Editing a nanobody against a RelE/ParE family toxin

The target is a RelE/ParE family toxin from a type II toxin-antitoxin system of Flavobacterium sp. The site is mostly helical, with a contribution from a strand, and mixes hydrophobic, polar and acidic side chains. All structures and binding outcomes here are computed predictions, untested by experiment.

Target: MYSIHWSKLAEITFSEEMDFIFEKWNQKEVDKFGLLVQNCLQSISENPKIGKNESENQVYSFVISKQTTIYFKISEIELRIDLILFWNNKKNPILLDKYLNY

Starting nanobody: QVQLVESGGGLVQPGGSLRLSCVASGFTFSTTSVNWFRQAPGKEREFVAGVVFFVGYTYYADSVKGRFTVSRDDAKNTVYLQMNSLKPEDTGVYYCKREDELTERDLWGQGTQVTVSS

In silico complex, binder last:
């Protein structure tokens, strides 16, 4: 089982998604999204190759919902998954390229 | 037996502070959010503040934002609600609730009374 490490960008983008959900809907939808993310992270930690390989730089993605995709890297030697960011699928994809290639 | 027990309520003057505790027994907070609700006499329960346990994201109703803070202590299996700058409209019974959609079983505490009065 791989450990999960949250980058600062992942923390920020996760909070932005949660803020959006709470402001647009309610606490029930925030709780649902939180549970959905937890279940997805559990699945990824057990088998990170369920993610889609996005590039030769070992960047993987996993679609959580119609709205949100997780991007992460796998450190096979350390058995660690490094979360890069939570991406809002409605945002400009040029911004995504900047974060993933920095 | 599984239960949530709130404590820390009491009588306080406007502008004062209280810290409420929500202690879980019979289970550990692991896969669920914990939400605080309150109920004033003659009114329906309303959401106050919450925390998503696995990542610690906290969120607040507009009426308490900036005055109340949710925190947790995993070693004590406890969630806290720090209430500052209390107002008479904060008066009510405060409940914590476990949100666990996997079991589909809502779990409420018995509540703790908070009274803000001069």
């Amino acid at each position: 089982m791989y450990s999960i490490h949250w980058s600062k960008l992942a923390e920020i983008t996760f909070s932005e998604e949660m803020d959006f959900i709470f402001e647009k809907w309610n606490q029930k939808e925030v709780d649902k999204f939180g549970l959905l993310v937890q279940n997805c992270l559990q699945s990824i930690s057990e088998n990170p190759k369920i993610g889609k390989n996005e590039s030769e730089n070992q960047v993987y993605s996993f679609v959580i919902s119609k709205q949100t995709t997780i991007y992460f890297k796998i450190s096979e030697i350390e058995l660690r998954i490094d979360l890069i960011l939570f991406w809002n699928n409605k945002k400009n994809p040029i911004l995504l390229d900047k974060y993933l290639n920095y | 037996q599984v239960q949530l027990v709130e404590s820390g309520g009491g009588l306080v003057q406007p502008g004062g502070s209280l810290r409420l505790s929500c202690v879980a027994s019979g289970f550990t907070f692991s896969t669920t959010s914990v939400n605080w609700f309150r109920q004033a006499p003659g009114k329906e329960r309303e959401f106050v503040a919450g925390v998503v346990f696995f990542v610690g994201y906290t969120y607040y109703a507009d009426s308490v934002k900036g005055r109340f803070t949710v925190s947790r202590d995993d070693a004590k299996n406890t969630v806290y609600l720090q209430m500052n700058s209390l107002k008479p409209e904060d008066t009510g019974v405060y409940y914590c609730k476990r949100e666990d959609e996997l079991t589909e079983r809502d779990l409420w505490g018995q509540g703790t009374q908070v009274t803000v009065s001069s």

Numbering is sequential along each chain. Edits are always in the nanobody, and each round is compared with the baseline, the best design so far.

Round 1 makes Phe54Val and Tyr57Phe in CDR2. The variant is predicted to be a severely compromised binder, with no reliable pose. Phe54 had rested on target Trp6, Phe14, Val37 and Gln38, while Tyr57 hydrogen-bonded to target Asp19. Shortening one side chain and removing the other's hydroxyl could each be costly.

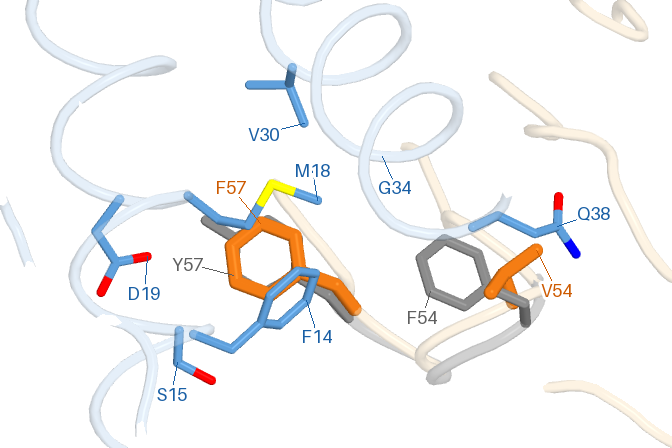
Phe54Val and Tyr57Phe overlaid on the earlier pose near target Phe14, Asp19 and Gln38, with old side chains gray, new ones orange and target residues blue. Dashes in these pictures mark polar contacts in a single prediction; only those that persist from model to model count as bonds in the text.

Round 2 tries Phe54Leu and Val55Arg. The predicted outcome is a large gain of affinity. Leu54 keeps the contacts with target Phe14 and Val37. Arg55 lies against target Trp6 and Phe14, as valine did, and adds a salt bridge to Glu11. Its long chain and charged tip seem suited to aromatic rings beside an acid, though either edit may contribute. Both enter the baseline.

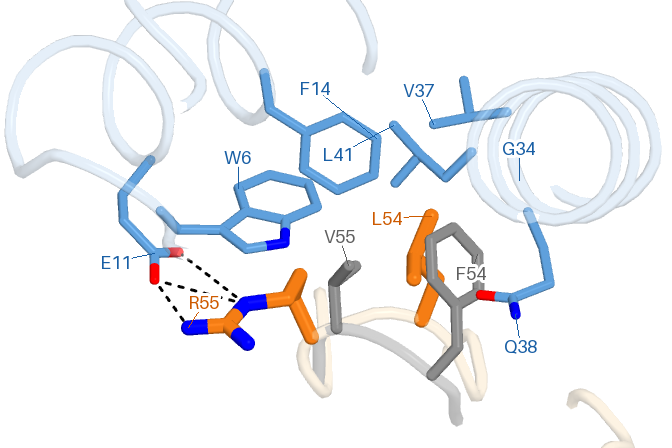
Phe54Leu and Val55Arg with target Trp6, Glu11, Phe14 and Val37.

Round 3 pairs Ser33Ala in CDR1 with Leu54Phe. Modelled affinity falls sharply. Ala33 touches target Asp31 as serine did, and Phe54 extends its contacts to target Trp6, Gln38 and Leu41. These contacts do not explain the loss.

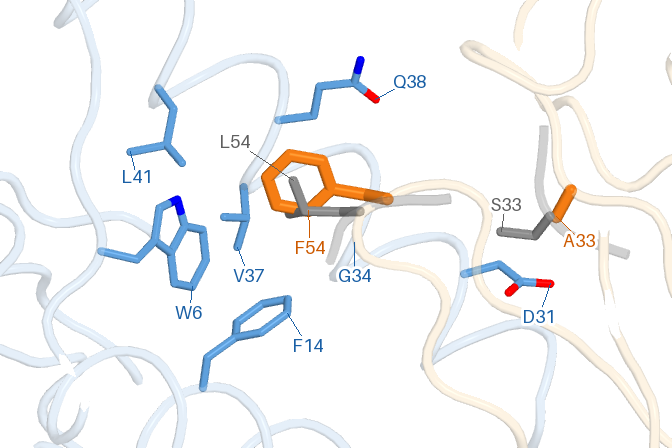
Ser33Ala and Leu54Phe with target Trp6, Phe14, Asp31 and Leu41.

Round 4 combines Ser33Asp and Arg55Thr. The pair appears highly detrimental to predicted binding, and the pose becomes uncertain. Aspartate would put a negative charge beside target Asp31, and threonine cannot replace the salt bridge to target Glu11.

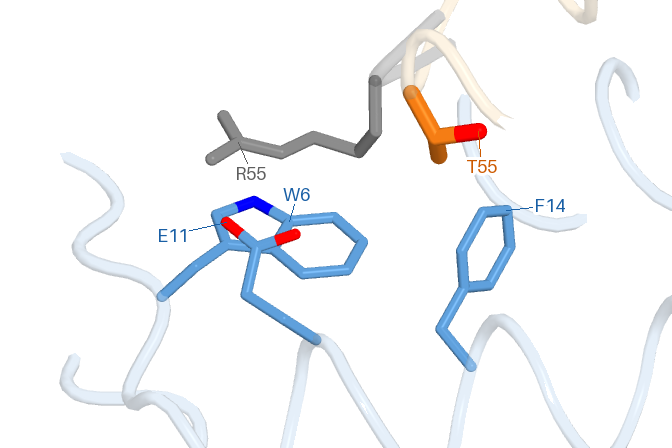
Arg55Thr overlaid on the earlier pose beside target Trp6, Glu11 and Phe14.

Round 5 makes Arg55Tyr and, in CDR3, Lys97Leu. This variant is modelled as a far poorer binder that finds no dependable placement. Lys97 only grazed target Lys28, so the likelier cause is at position 55, where tyrosine offers no charge to target Glu11.

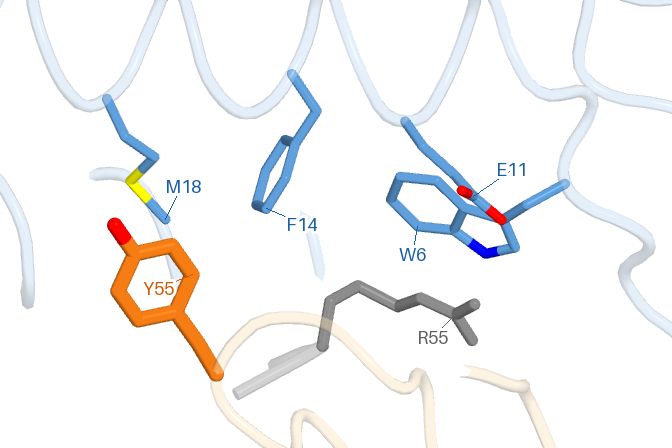
Arg55Tyr with target Trp6, Glu11, Phe14 and Met18.

Round 6 introduces Leu54Asn and Tyr57Arg. The prediction is a steep loss of affinity, with the complex poorly defined. Asparagine brings a polar amide to the hydrophobic patch at target Phe14 and Val37. Arginine could in principle pair with target Asp19, but it replaces a ring that also lay against target Ser15, Met18 and Val30.

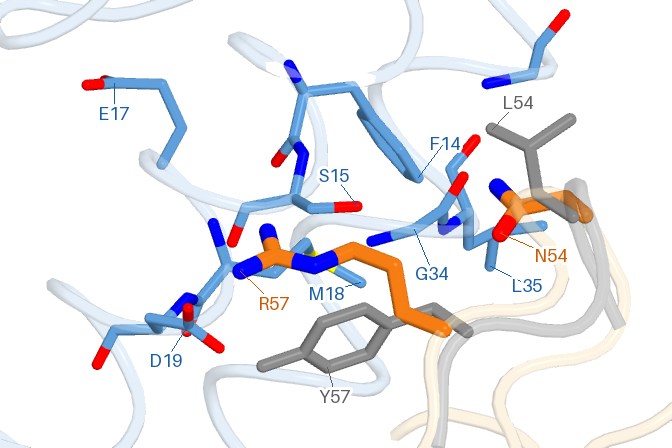
Leu54Asn and Tyr57Arg overlaid on the earlier pose near target Phe14, Met18 and Asp19.

Round 7 tests the framework-adjacent CDR1 edit Asn35Ser with Tyr57Glu. Expected affinity decreases greatly, and no convincing pose emerges. Serine may be too short to keep Asn35's hydrogen bond to target Asp31, while glutamate would face target Asp19 with a like charge.

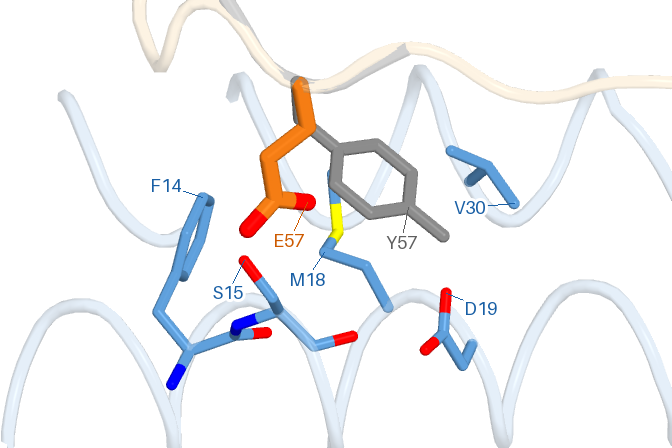
Tyr57Glu overlaid on the earlier pose near target Ser15, Met18 and Asp19.

Round 8 makes Tyr57Lys and Tyr59Met in CDR2. The edits look very damaging to computed binding, leaving the docking unresolved. Tyr59 had covered target Phe22, Gln27 and Val30, hydrogen-bonding to Asp31 and the Gln27 backbone. Methionine lacks its hydroxyl, and flexible lysine probably cannot reproduce Tyr57's packing.

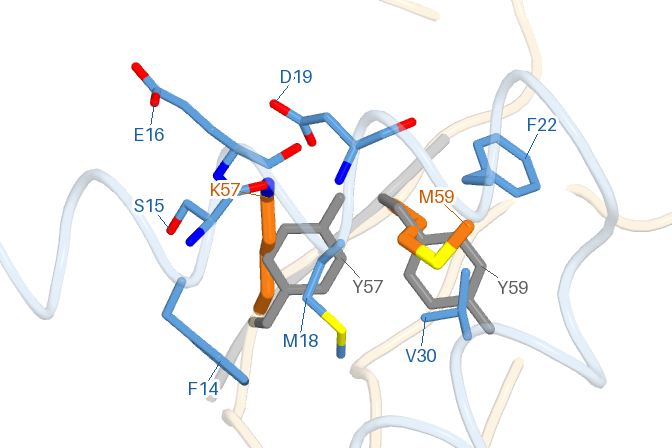
Tyr57Lys and Tyr59Met overlaid on the earlier pose near target Met18, Asp19 and Phe22.

Round 9 combines Gly56Ser in CDR2 with Glu99Tyr in CDR3. The variant behaves in the model as a much improved binder. Glu99 had held a negative charge against target Asp31, whereas neutral Tyr99 just brushes target Leu35. Position 56 has no consistent contact before or after, and nanobody Phe53 loses its contact with target Gln38. Relief of repulsion is the plausible explanation, although serine might also influence the loop. Both edits are carried forward.

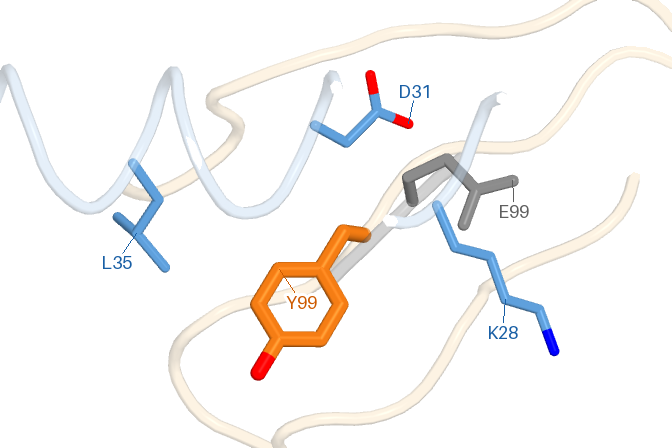
Glu99Tyr with target Lys28, Asp31 and Leu35.

Round 10 tries Tyr57Met and Lys97Tyr. A large loss of affinity is predicted. Met57 settles against target Glu11, Phe14 and Met18, giving up the hydrogen bonds to Asp19. Nanobody Arg55 loses contact with target Phe14, while Tyr59 picks up Met18. Position 97 stays peripheral, which points to the lost tyrosine as the likelier cause.

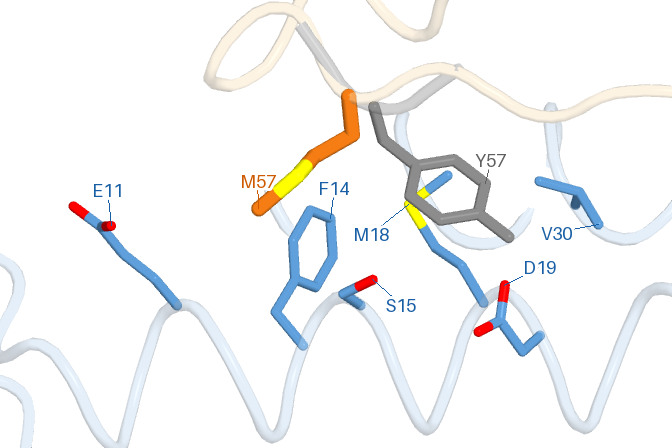
Tyr57Met with target Glu11, Phe14, Met18 and Asp19.

Round 11 makes Val52Thr in CDR2 and Glu101Tyr in CDR3. Computed affinity drops heavily, and the pose is no longer trustworthy. Val52 had sat against target Met18, where threonine would substitute a hydroxyl for a methyl. Tyrosine also adds bulk where Glu101 met target Leu35. Either could be responsible.

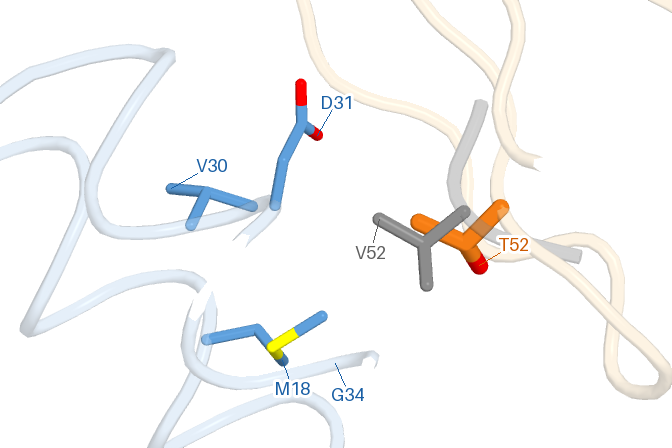
Val52Thr overlaid on the earlier pose near target Met18, Val30 and Asp31.

Round 12 pairs Phe53Trp in CDR2 with Glu101Asp. The pair appears about neutral for predicted binding, and the baseline stays. Neither ring at position 53 holds a lasting contact, and Asp101 meets target Leu35 as glutamate did. Nanobody Thr31 gains packing and a backbone hydrogen bond with target Gln38, without evident benefit.

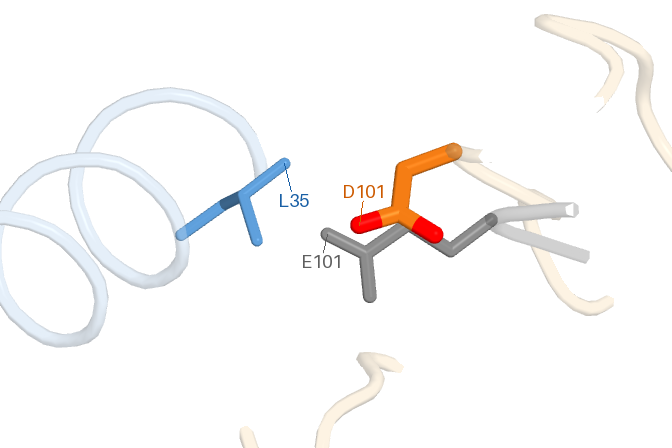
Glu101Asp beside target Leu35.

Round 13 introduces Leu54Glu and Tyr59Trp. The variant is expected to be a much weaker binder and has no credible pose. In this baseline Leu54 touches target Trp6, Phe14, Val37 and Gln38, largely nonpolar surroundings for a carboxylate. Tryptophan is larger than Tyr59 and lacks the hydroxyl suited to its hydrogen bonds.

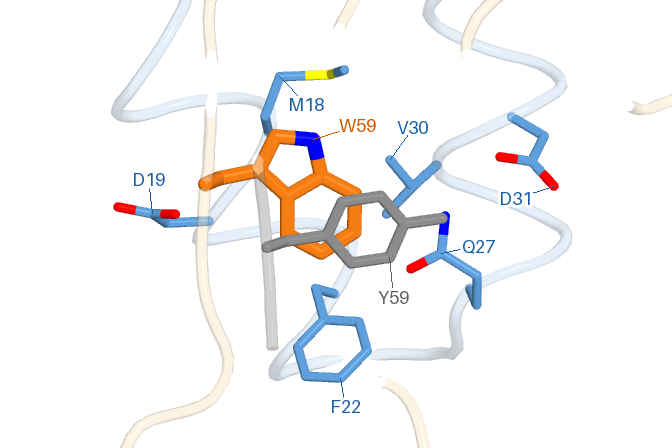
Tyr59Trp with target Phe22, Gln27, Val30 and Asp31.

Round 14 makes Arg55Asn and Tyr57Val. The predicted result is a major loss of affinity, with the placement in doubt. These shorter side chains presumably forfeit both the salt bridge to target Glu11 and the hydrogen bonding to target Asp19.

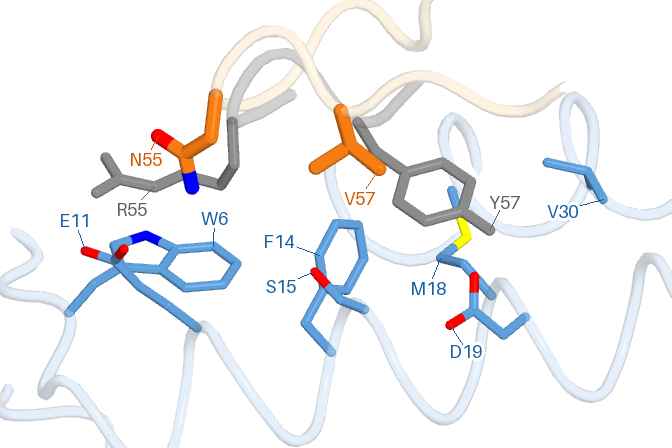
Arg55Asn and Tyr57Val overlaid on the earlier pose near target Glu11, Phe14 and Asp19.

Round 15 combines Tyr57Asn and Tyr59Trp. Modelled affinity declines steeply. Asn57 hydrogen-bonds to target Ser15 and touches Met18, but loses Asp19 and Val30. Trp59 takes up a hydrogen bond to target Asp19 and lies on Met18, Phe22 and Val30, abandoning Gln27 and Asp31. The new bonds apparently cannot replace those of the tyrosines.

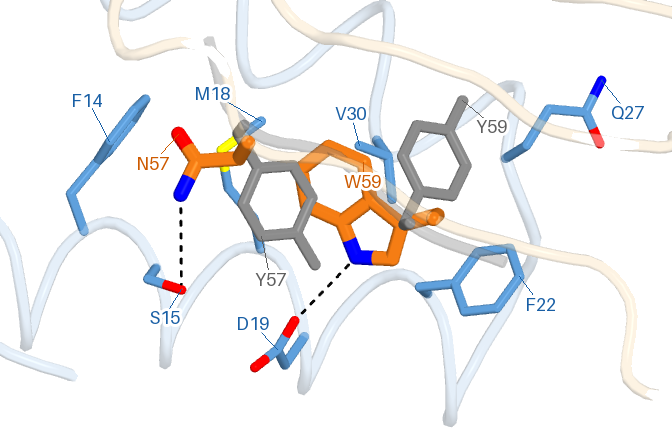
Tyr57Asn and Tyr59Trp with target Ser15, Met18, Asp19 and Phe22.

Round 16 tests Val52Thr with Leu54Phe. Together they appear strongly unfavorable for predicted binding. Thr52 only skims target Met18, Val30 and Asp31, and nanobody Tyr57 loses contact with target Ser15. Phe54 adds target Gly34 and Leu41 to leucine's contacts. As in round 3, its broader reach comes with a worse result, but both rounds include another edit.

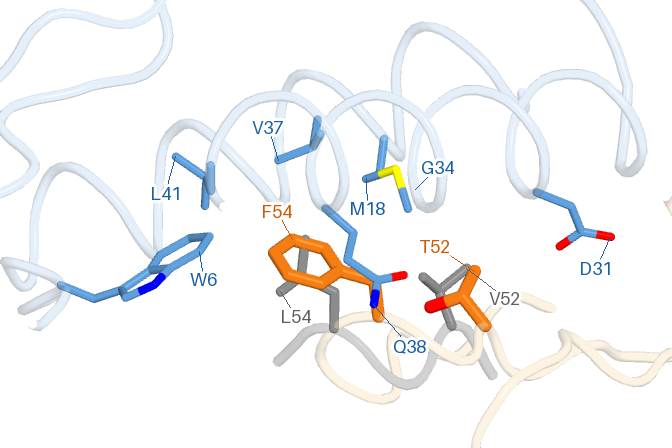
Val52Thr and Leu54Phe with target Trp6, Met18, Val37 and Leu41.

The best design is the round 9 baseline, carrying Phe54Leu, Val55Arg, Gly56Ser and Glu99Tyr. It is predicted to bind far better than the start, with a confidently modelled interface.

Final nanobody: QVQLVESGGGLVQPGGSLRLSCVASGFTFSTTSVNWFRQAPGKEREFVAGVVFLRSYTYYADSVKGRFTVSRDDAKNTVYLQMNSLKPEDTGVYYCKRYDELTERDLWGQGTQVTVSS

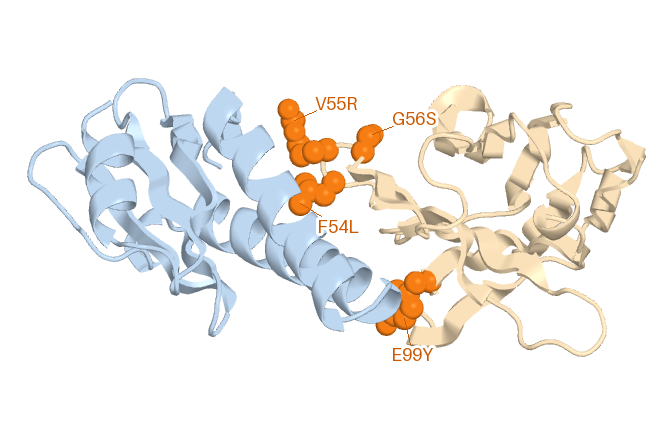
The final complex, with the target pale blue, the nanobody pale orange and side chains that differ from the start as orange spheres.

The predictions favor an interface carried by CDR2, though the paired edits make each position's preference an inference. Nanobody position 54 suits a hydrophobic side chain, with leucine in the best design, against target Trp6, Phe14 and Val37. Arginine at 55 combines aromatic contact with a salt bridge to target Glu11, and valine at 52 meets target Met18. Tyrosines at 57 and 59 supply both packing and hydrogen bonds, the former to target Asp19 and the latter to target Gln27 and Asp31. Every variant replacing either fares far worse. Nanobody Asn35 also bonds to target Asp31, while framework Phe37 and Phe47 cover target Gln27, and Phe47 reaches Phe22.

The predictions argue against acidic side chains facing target Asp19 or Asp31, against polar ones at nanobody positions 52 and 54, and against trading an interface tyrosine for a positive charge alone. They favor a neutral residue at 99 and tolerate conservative changes at 53 and 101.